# Reading an antibody interface on an SseB family protein

Our target is an SseB family protein from Streptomyces, possibly just one domain of it.

Target sequence: MPASARLYFRRAERPGFLTVQGPSGPLVPMFTSLEALARFAGPCSWASTTAADALDLLPDGCRILVDPLGRRPLLLGRSATGGAEGGGRDE

We began with an antibody Fv of 230 residues.

Starting design: VH: EVQLVESGGGLVQPGGSLRLSCAASGFTLSNYNMHWVRQAPGKGLEWVSAILFIGGKTYYADSVKGRFTISRDNSKNTLYLQMNSLRAEDTAVYYCARAWLAISDAPDNSPVWGQGTLVTVSS VL: DIQMTQSPSSLSASVGDRVTITCQASQDNTLFFNWYQQKPGKAPKLLIYDASNLQTGVPSRFSGSGSGTDFTFTISSLQPEDIATYYCQQENFPYLTFGQGTKVEIK

Backbone model:
Amino acid sequence: MPASARLYFRRAERPGFLTVQGPSGPLVPMFTSLEALARFAGPCSWASTTAADALDLLPDGCRILVDPLGRRPLLLGRSATGGAEGGGRDE
Amino acid sequence: EVQLVESGGGLVQPGGSLRLSCAASGFTLSNYNMHWVRQAPGKGLEWVSAILFIGGKTYYADSVKGRFTISRDNSKNTLYLQMNSLRAEDTAVYYCARAWLAISDAPDNSPVWGQGTLVTVSS
Amino acid sequence: DIQMTQSPSSLSASVGDRVTITCQASQDNTLFFNWYQQKPGKAPKLLIYDASNLQTGVPSRFSGSGSGTDFTFTISSLQPEDIATYYCQQENFPYLTFGQGTKVEIK
């Protein structure tokens, strides 16, 4: 995914990102279009940023789940899971 | 204790209908993606249907679209599978399963499976 | 349609042998890749999650690796209690997809 690609996300009432829990830590759902966001969350307040800026804003151990209902969903960022296996995956 | 218990299986004639239930305890069912998975005798696992925590959206395998309906009743913490126009190839043990993804901060969100309920479609 | 091709379909090995099972996804869109063990008459039991993480309470002789479309499951030293059918499985939002299974037997 290009660093300049724009990602849309549901805006929380409070500071921080709305998250879901995955097998290896928290995930923030983000979307490549407002249509994709609406399919996932319905009508909602939203914001957008670039993929690079979104990664800089992530809490430690949190990854971005791009287009979870799309044909090619994608995880961005570092896994929260530690241990020996963590060295093979970079953001 | 986190638990899923299926019920409602049995013998049914082709073209008939059956409703399966899956009672959840120890967790809030609507916080998770929930699935039905079936296994024909001596065969592998086959995904059947899902209902998502977000918006309650429903999805079906092509082999069951238009015949099966997944639903949930949040007040009873129970998942359902309504099976209509049953065919011999629907004969299987039906499992309900909890998936990883959740809007829950529970300490363990691991998948959970029920014990299964047998559906036999036979003349 | 996403398909998972698991190899081999069955195998026989001796106690203590290293056993390797592979799984190939038809598309490079796997989010969470898991391995399950199933014994006759029982529900599937999760062994490995997110490709390589060992589930709590699972013996360390079980391991997993891989990414993209190619995934590997290994039993480092086969034990008699490991007789079962093993399934690779991916969780994509909203689908679960299973391999056809590998039946493991003792010689």
């Amino acid at each position: 995914m290009p660093a300049s690609a724009r990602l849309y996300f549901r805006r929380a009432e409070r500071p921080g990102f709305l998250t879901v829990q995955g097998p290896s830590g928290p995930l923030v759902p983000m979307f490549t279009s407002l249509e994709a966001l609406a399919r996932f969350a319905g009508p909602c307040s939203w914001a957008s940023t670039t993929a690079a800026d979104a990664l800089d804003l992530l809490p430690d151990g949190c990854r971005i789940l791009v287009d979870p209902l799309g044909r090619r969903p994608l995880l961005l960022g570092r896994s929260a899971t530690g241990g020996a296996e963590g060295g093979g995956r970079d953001e | 204790e986190v638990q899923l218990v299926e019920s409602g299986g049995g013998l049914v004639q082709p073209g008939g209908s059956l409703r399966l239930s899956c009672a959840a305890s120890g967790f809030t069912l609507s916080n998770y993606n929930m699935h039905w998975v079936r296994q024909a005798p001596g065969k592998g696992l086959e995904w059947v249907s899902a209902i998502l925590f977000i918006g309650g959206k429903t999805y079906y395998a092509d082999s069951v679209k238009g015949r099966f309906t997944i639903s949930r009743d949040n007040s009873k913490n129970t998942l359902y599978l309504q099976m209509n126009s049953l065919r011999a190839e629907d004969t299987a043990v039906y499992y309900c399963a909890r998936a990883w993804l959740a809007i829950s901060d529970a300490p363990d969100n691991s998948p959970v499976w029920g014990q299964g309920t047998l559906v036999t479609v036979s003349s | 349609d996403i398909q998972m091709t698991q190899s081999p379909s069955s195998l026989s090995a001796s106690v203590g042998d290293r056993v390797t099972i592979t799984c190939q996804a038809s598309q490079d869109n796997t989010l969470f890749f898991n391995w399950y063990q199933q014994k006759p008459g029982k529900a599937p039991k999760l062994l490995i999650y997110d490709a390589s993480n060992l589930q709590t309470g699972v013996p360390s002789r079980f391991s997993g690796s891989g990414s993209g479309t190619d995934f590997t499951f290994t039993i480092s030293s086969l034990q008699p209690e490991d007789i079962a059918t093993y399934y690779c499985q991916q969780e994509n939002f909203p689908y679960l997809t299973f391999g056809q299974g590998t039946k493991v037997e003792i010689k």

The site takes in the stretch from T19 to L27, a helical patch around R39 and F40, and the strands and loops from R63 to L75. Target residues carry no prefix, while H: and L: mark the binder's heavy and light chains, each numbered sequentially rather than by an antibody scheme.

At the outset, the heavy chain touched V20, Q21, P23, R39 and F40. The light chain shared P23 and F40 and reached across to R63 through L75. A script chose the mutations, and each mutant was built on, and compared with, the best design so far. All structures and changes in binding were computed, and none was checked by experiment.

## H:G55→R and H:P107→S

This pair was expected to give a much stronger binder. In CDR-H2, H:G55 had made no steady contact, whereas the arginine lay against A41 and G42, plausibly because its long side chain could span the gap. Position H:107 in CDR-H3 stayed off the target, though nearby H:S104 gained packing on T19. We cannot divide the credit, and both mutations were carried forward.

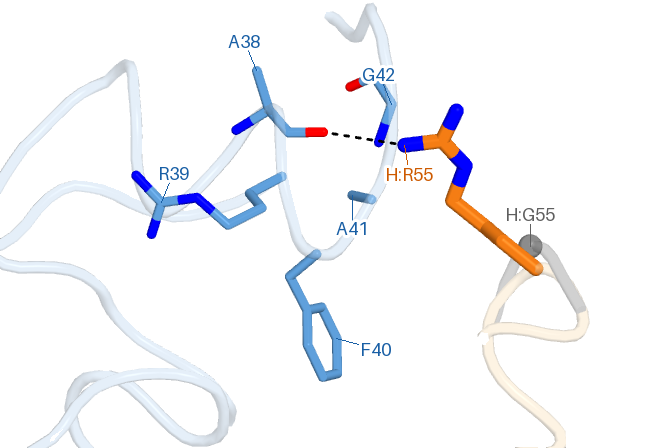
H:G55→R beside A38 through G42, with the old side chain gray, the new one orange and target residues blue. In every panel, a dashed line is a polar contact in that particular model; the text counts only contacts that most of the models share.

## H:L101→S

The mutant ranked far worse. H:L101, in CDR-H3, had only grazed Q21, G22 and L27, yet with serine the model could not place the binder reliably. Perhaps the leucine's greasy bulk supported the loop's shape.

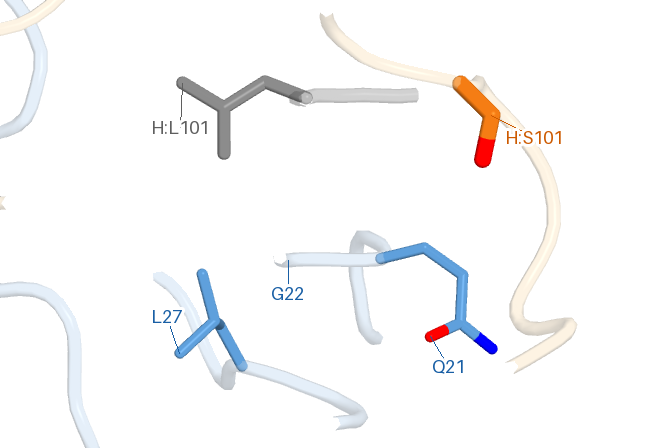
H:L101→S near Q21, G22 and L27, with the mutant overlaid on the earlier pose.

## H:A106→P

Proline here was predicted to be tolerated, with no real gain. It packed on Q21, which the CDR-H3 alanine had only brushed, and H:L101 reached V20. Against that, H:K57 left L69, H:S104 left T19, and L:D50 lost its salt bridge to R63. The changes may have cancelled, and we kept the alanine.

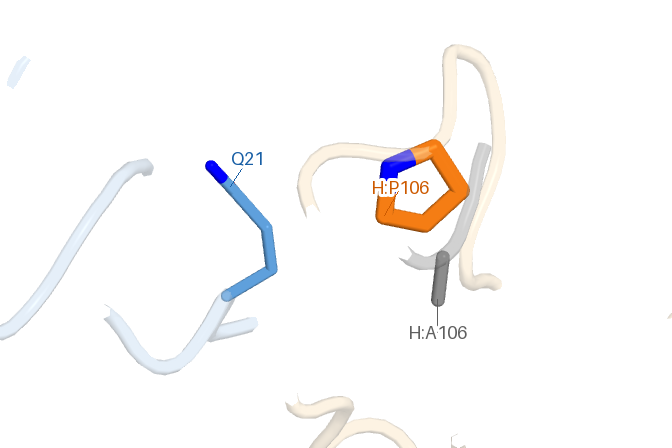
H:A106→P beside Q21.

## H:L52→T

This mutation was expected to reduce affinity sharply. The CDR-H2 leucine had made marginal contact with L69, and threonine made none that held. H:Y59 replaced H:K57 against L69. So small a reshuffle hardly explains the penalty, though a shorter, more polar residue may have supported the loop less well.

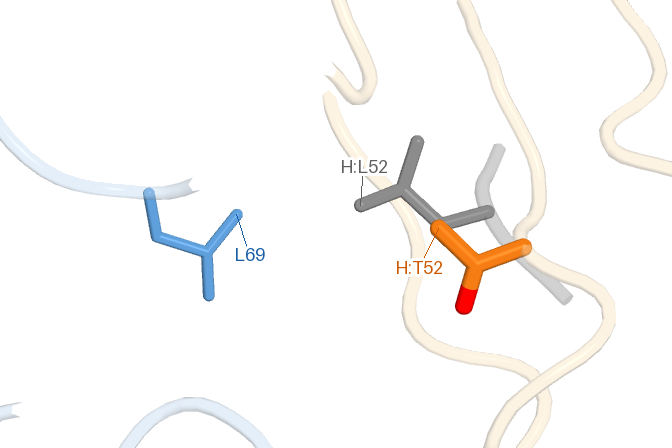
H:L52→T near L69.

## L:N29→S and L:F93→W

Together these ranked worse. In CDR-L1, asparagine had lightly touched R71, R72 and P73, and serine brushed only the latter two. In CDR-L3, tryptophan covered the same hydrophobic patch as phenylalanine: F40, L65, P68 and L69. The larger ring found no new partners, but either mutation could have been responsible.

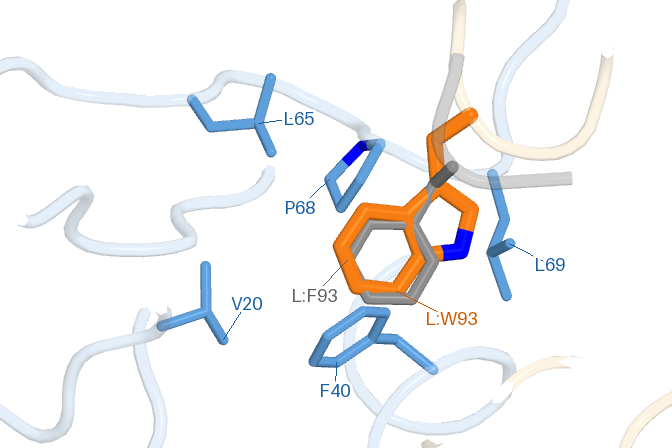
L:F93→W among V20, F40, L65, P68 and L69.

## H:W100→F and H:A102→Y

By the model, this mutant was far less likely to bind. In CDR-H3, H:W100 had rested on P23, and H:A102 had formed a backbone-to-backbone hydrogen bond with Q21. Afterwards, no dependable pose emerged. Such a bond needs close approach, which a bulky tyrosine might obstruct, although the ring over P23 shrank too.

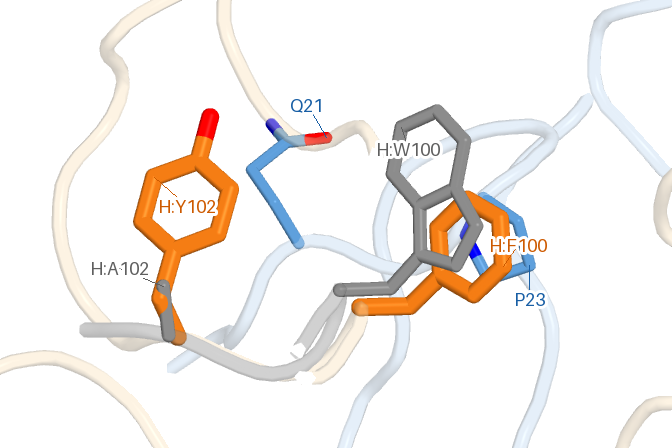
H:W100→F and H:A102→Y near Q21 and P23.

## L:D50→G

Glycine was predicted to be severely damaging. The CDR-L2 aspartate had packed on P23, hydrogen-bonded to S24 and formed a salt bridge with R63. Glycine gave all that up and merely skimmed G86. L:N53 also lost its bond to S24, and H:S104 its contact with T19. The carboxylate seems to have anchored this polar corner.

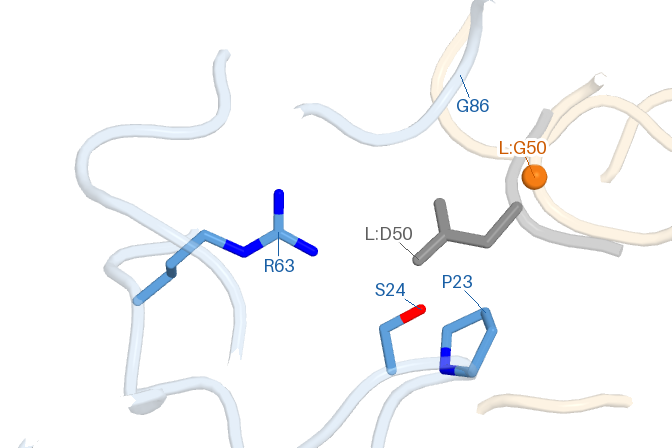
L:D50→G with P23, S24, R63 and G86.

## H:S104→E and L:D50→N

We got what was expected to be a much weaker binder. H:S104 had packed on T19 and hydrogen-bonded through its backbone to Q21, while glutamate scarcely reached Q21. Asparagine at L:50 kept P23 and S24 but, being neutral, lost the salt bridge to R63. Both losses could have mattered.

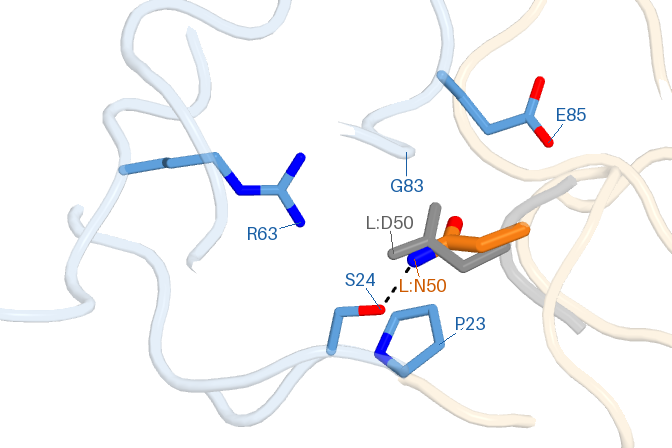
L:D50→N with P23, S24, R63, G83 and E85.

## L:F32→Y

Adding this hydroxyl made binding far less likely, by the model. The CDR-L1 phenylalanine had nestled against P23, L27 and L75, and the tyrosine mutant had no convincing pose. That nonpolar recess probably offered neither room nor a partner for a polar group.

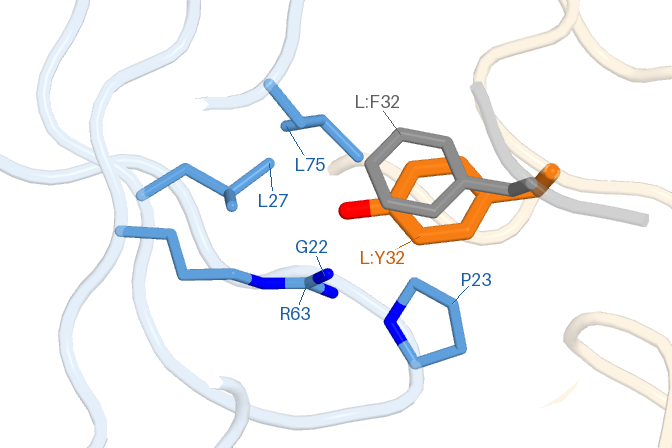
L:F32→Y among G22, P23, L27, R63 and L75.

## L:L31→W

Tryptophan was expected to reduce affinity greatly. The CDR-L1 leucine had contacted L65, P73, L74 and L75, but the bigger ring kept only L65 and P73. Farther off, H:R55 came away from A41. Hydrophobicity was apparently not enough without the shape to fit this surface.

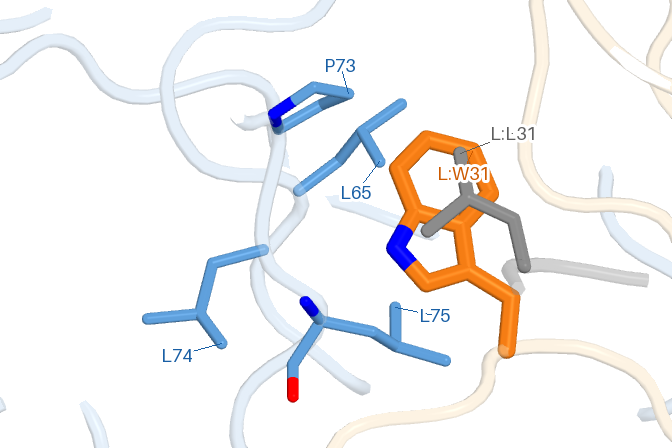
L:L31→W against L65, P73, L74 and L75.

## L:F32→E and L:D50→W

This combination ranked far worse. It put a charge where phenylalanine had met P23, L27 and L75, and a large neutral ring where aspartate had engaged P23, S24 and R63. The model settled on no trustworthy pose, and either chemical mismatch might have sufficed.

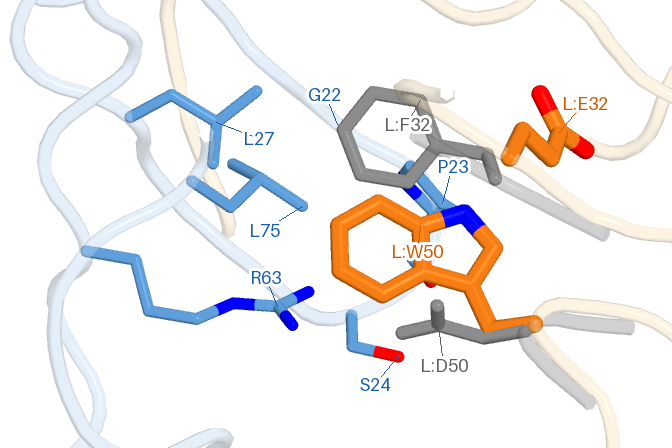
L:F32→E and L:D50→W near P23, S24, L27, R63 and L75, with the mutant overlaid on the earlier pose.

## H:W100→F and H:S104→Y

The prediction was for a weaker binder. Yet phenylalanine still packed on P23, and tyrosine preserved both the T19 contact and the backbone bond to Q21, so the contacts leave the decline unexplained. Notice that H:W100→F was compatible with a pose here, which casts suspicion on H:A102→Y for the earlier loss of one.

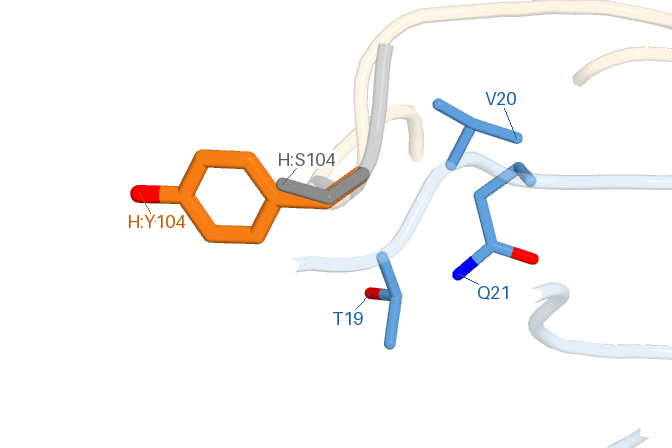
H:S104→Y beside T19, V20 and Q21.

## L:D50→E

Lengthening the acid was predicted to be highly damaging. Glutamate kept the S24 bond and R63 salt bridge but lost the packing on P23. L:L31 shifted from P73 and L74 toward P23, H:K57 left L69, and H:L101 gained V20. I infer that charge alone was insufficient, and that aspartate's short reach helped seat the light chain.

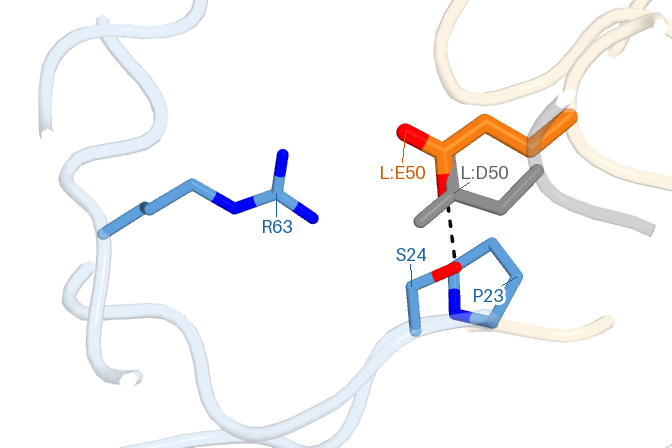
L:D50→E with P23, S24 and R63.

## H:Y59→F and L:N29→V

These mutations were expected to reduce affinity. In CDR-H2, phenylalanine packed on L69, which tyrosine had only grazed. Valine at L:29 lost the light contacts with R71 through P73. L:T30 gained a bond to the P73 backbone, but L:L31 lost L74 and L:N53 lost S24. Both replacements of L:N29 had now accompanied a decline, though neither was tested alone.

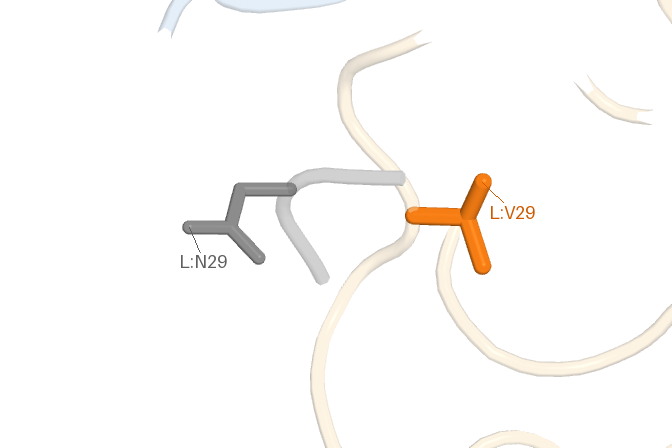
L:N29→V, with the old binder overlaid on the new pose and no target residue close enough to draw.

## H:S104→G and H:A106→P

The pair was predicted to be advantageous. Glycine gave up serine's T19 contact and backbone bond to Q21, retaining only a faint touch on Q21. Proline packed on Q21 more fully than alanine had, and H:L101 gained V20. Since proline alone had been neutral, glycine appears to have made the difference, perhaps by letting the loop bend around the rigid ring. Both were carried forward.

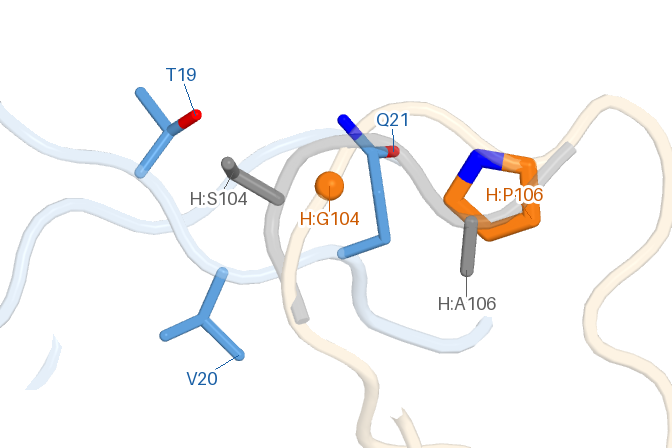
H:S104→G and H:A106→P near T19, V20 and Q21.

## H:F53→L and L:F93→L

This mutant ranked about the same. In CDR-H2, leucine barely reached V20, where phenylalanine had packed. At L:93, leucine kept P68 but lost F40, L65 and L69. Contacts from H:K57, H:L101 and L:L31 also thinned. Possibly in compensation, H:R55 met F40 and H:N109 bonded to the Q21 backbone. We retained both phenylalanines.

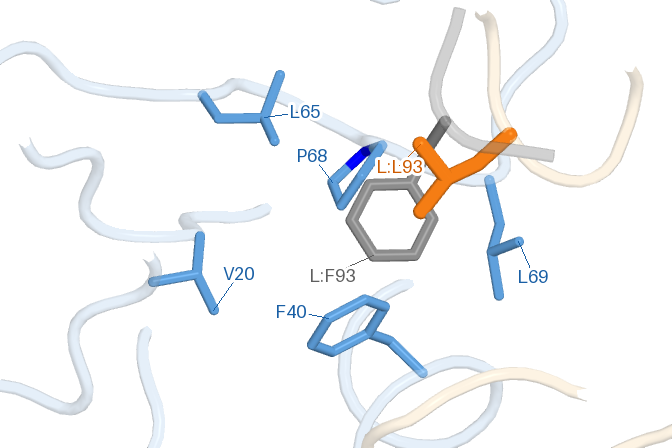
L:F93→L among V20, F40, L65, P68 and L69.

## L:P94→T

Threonine was expected to enhance affinity. Like the CDR-L3 proline, it packed on L69, so the visible changes lay elsewhere. H:K57 bonded to the R39 backbone, H:N109 packed on Q21, and L:D28 formed a salt bridge with R72, while H:L101 lost V20 and L:N29 lost a bond to the R71 backbone. Freeing the loop from proline may have let the binder settle differently. We kept this mutation.

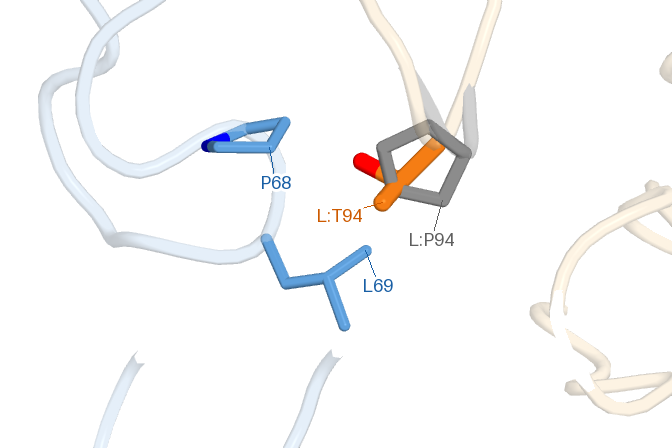
L:P94→T beside P68 and L69.

## The design we ended with

The best design overall combined H:G55→R, H:S104→G, H:A106→P, H:P107→S and L:P94→T. It ranked far better than the start and had a confidently predicted interface.

Final design: VH: EVQLVESGGGLVQPGGSLRLSCAASGFTLSNYNMHWVRQAPGKGLEWVSAILFIRGKTYYADSVKGRFTISRDNSKNTLYLQMNSLRAEDTAVYYCARAWLAIGDPSDNSPVWGQGTLVTVSS VL: DIQMTQSPSSLSASVGDRVTITCQASQDNTLFFNWYQQKPGKAPKLLIYDASNLQTGVPSRFSGSGSGTDFTFTISSLQPEDIATYYCQQENFTYLTFGQGTKVEIK

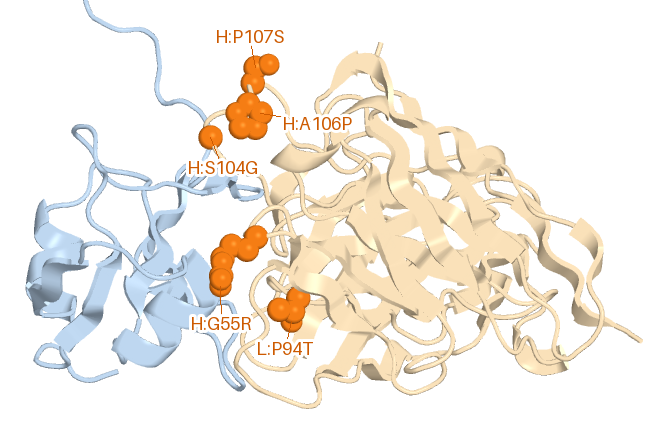
The whole final complex, with the target pale blue, the binder pale orange and side chains that differ from the start as orange spheres.

## What this target asks of a binder

The predictions favor closely fitted nonpolar side chains on the hydrophobic surface: L:F32 against P23, L27 and L75, and L:L31 against L65 and P73 through L75. Beside them, they favor a short acid, L:D50, serving both S24 and R63.

Along Q21 to P23, the preferred designs kept H:W100 and a small H:A102, and paired H:G104 with H:P106. At the edges, the model preferred H:R55 reaching toward R39 through G42, tested only with H:S107, and threonine over proline at L:94. Enlarging L:F93 showed no benefit, and shrinking it was tolerated alongside H:F53→L.

The predictions argue against polar groups at L:32, tryptophan at L:31, and removing or lengthening the L:50 acid. They also caution against swapping H:L52 or H:L101 for small polar residues, even though both leucines made only slight contact with the target.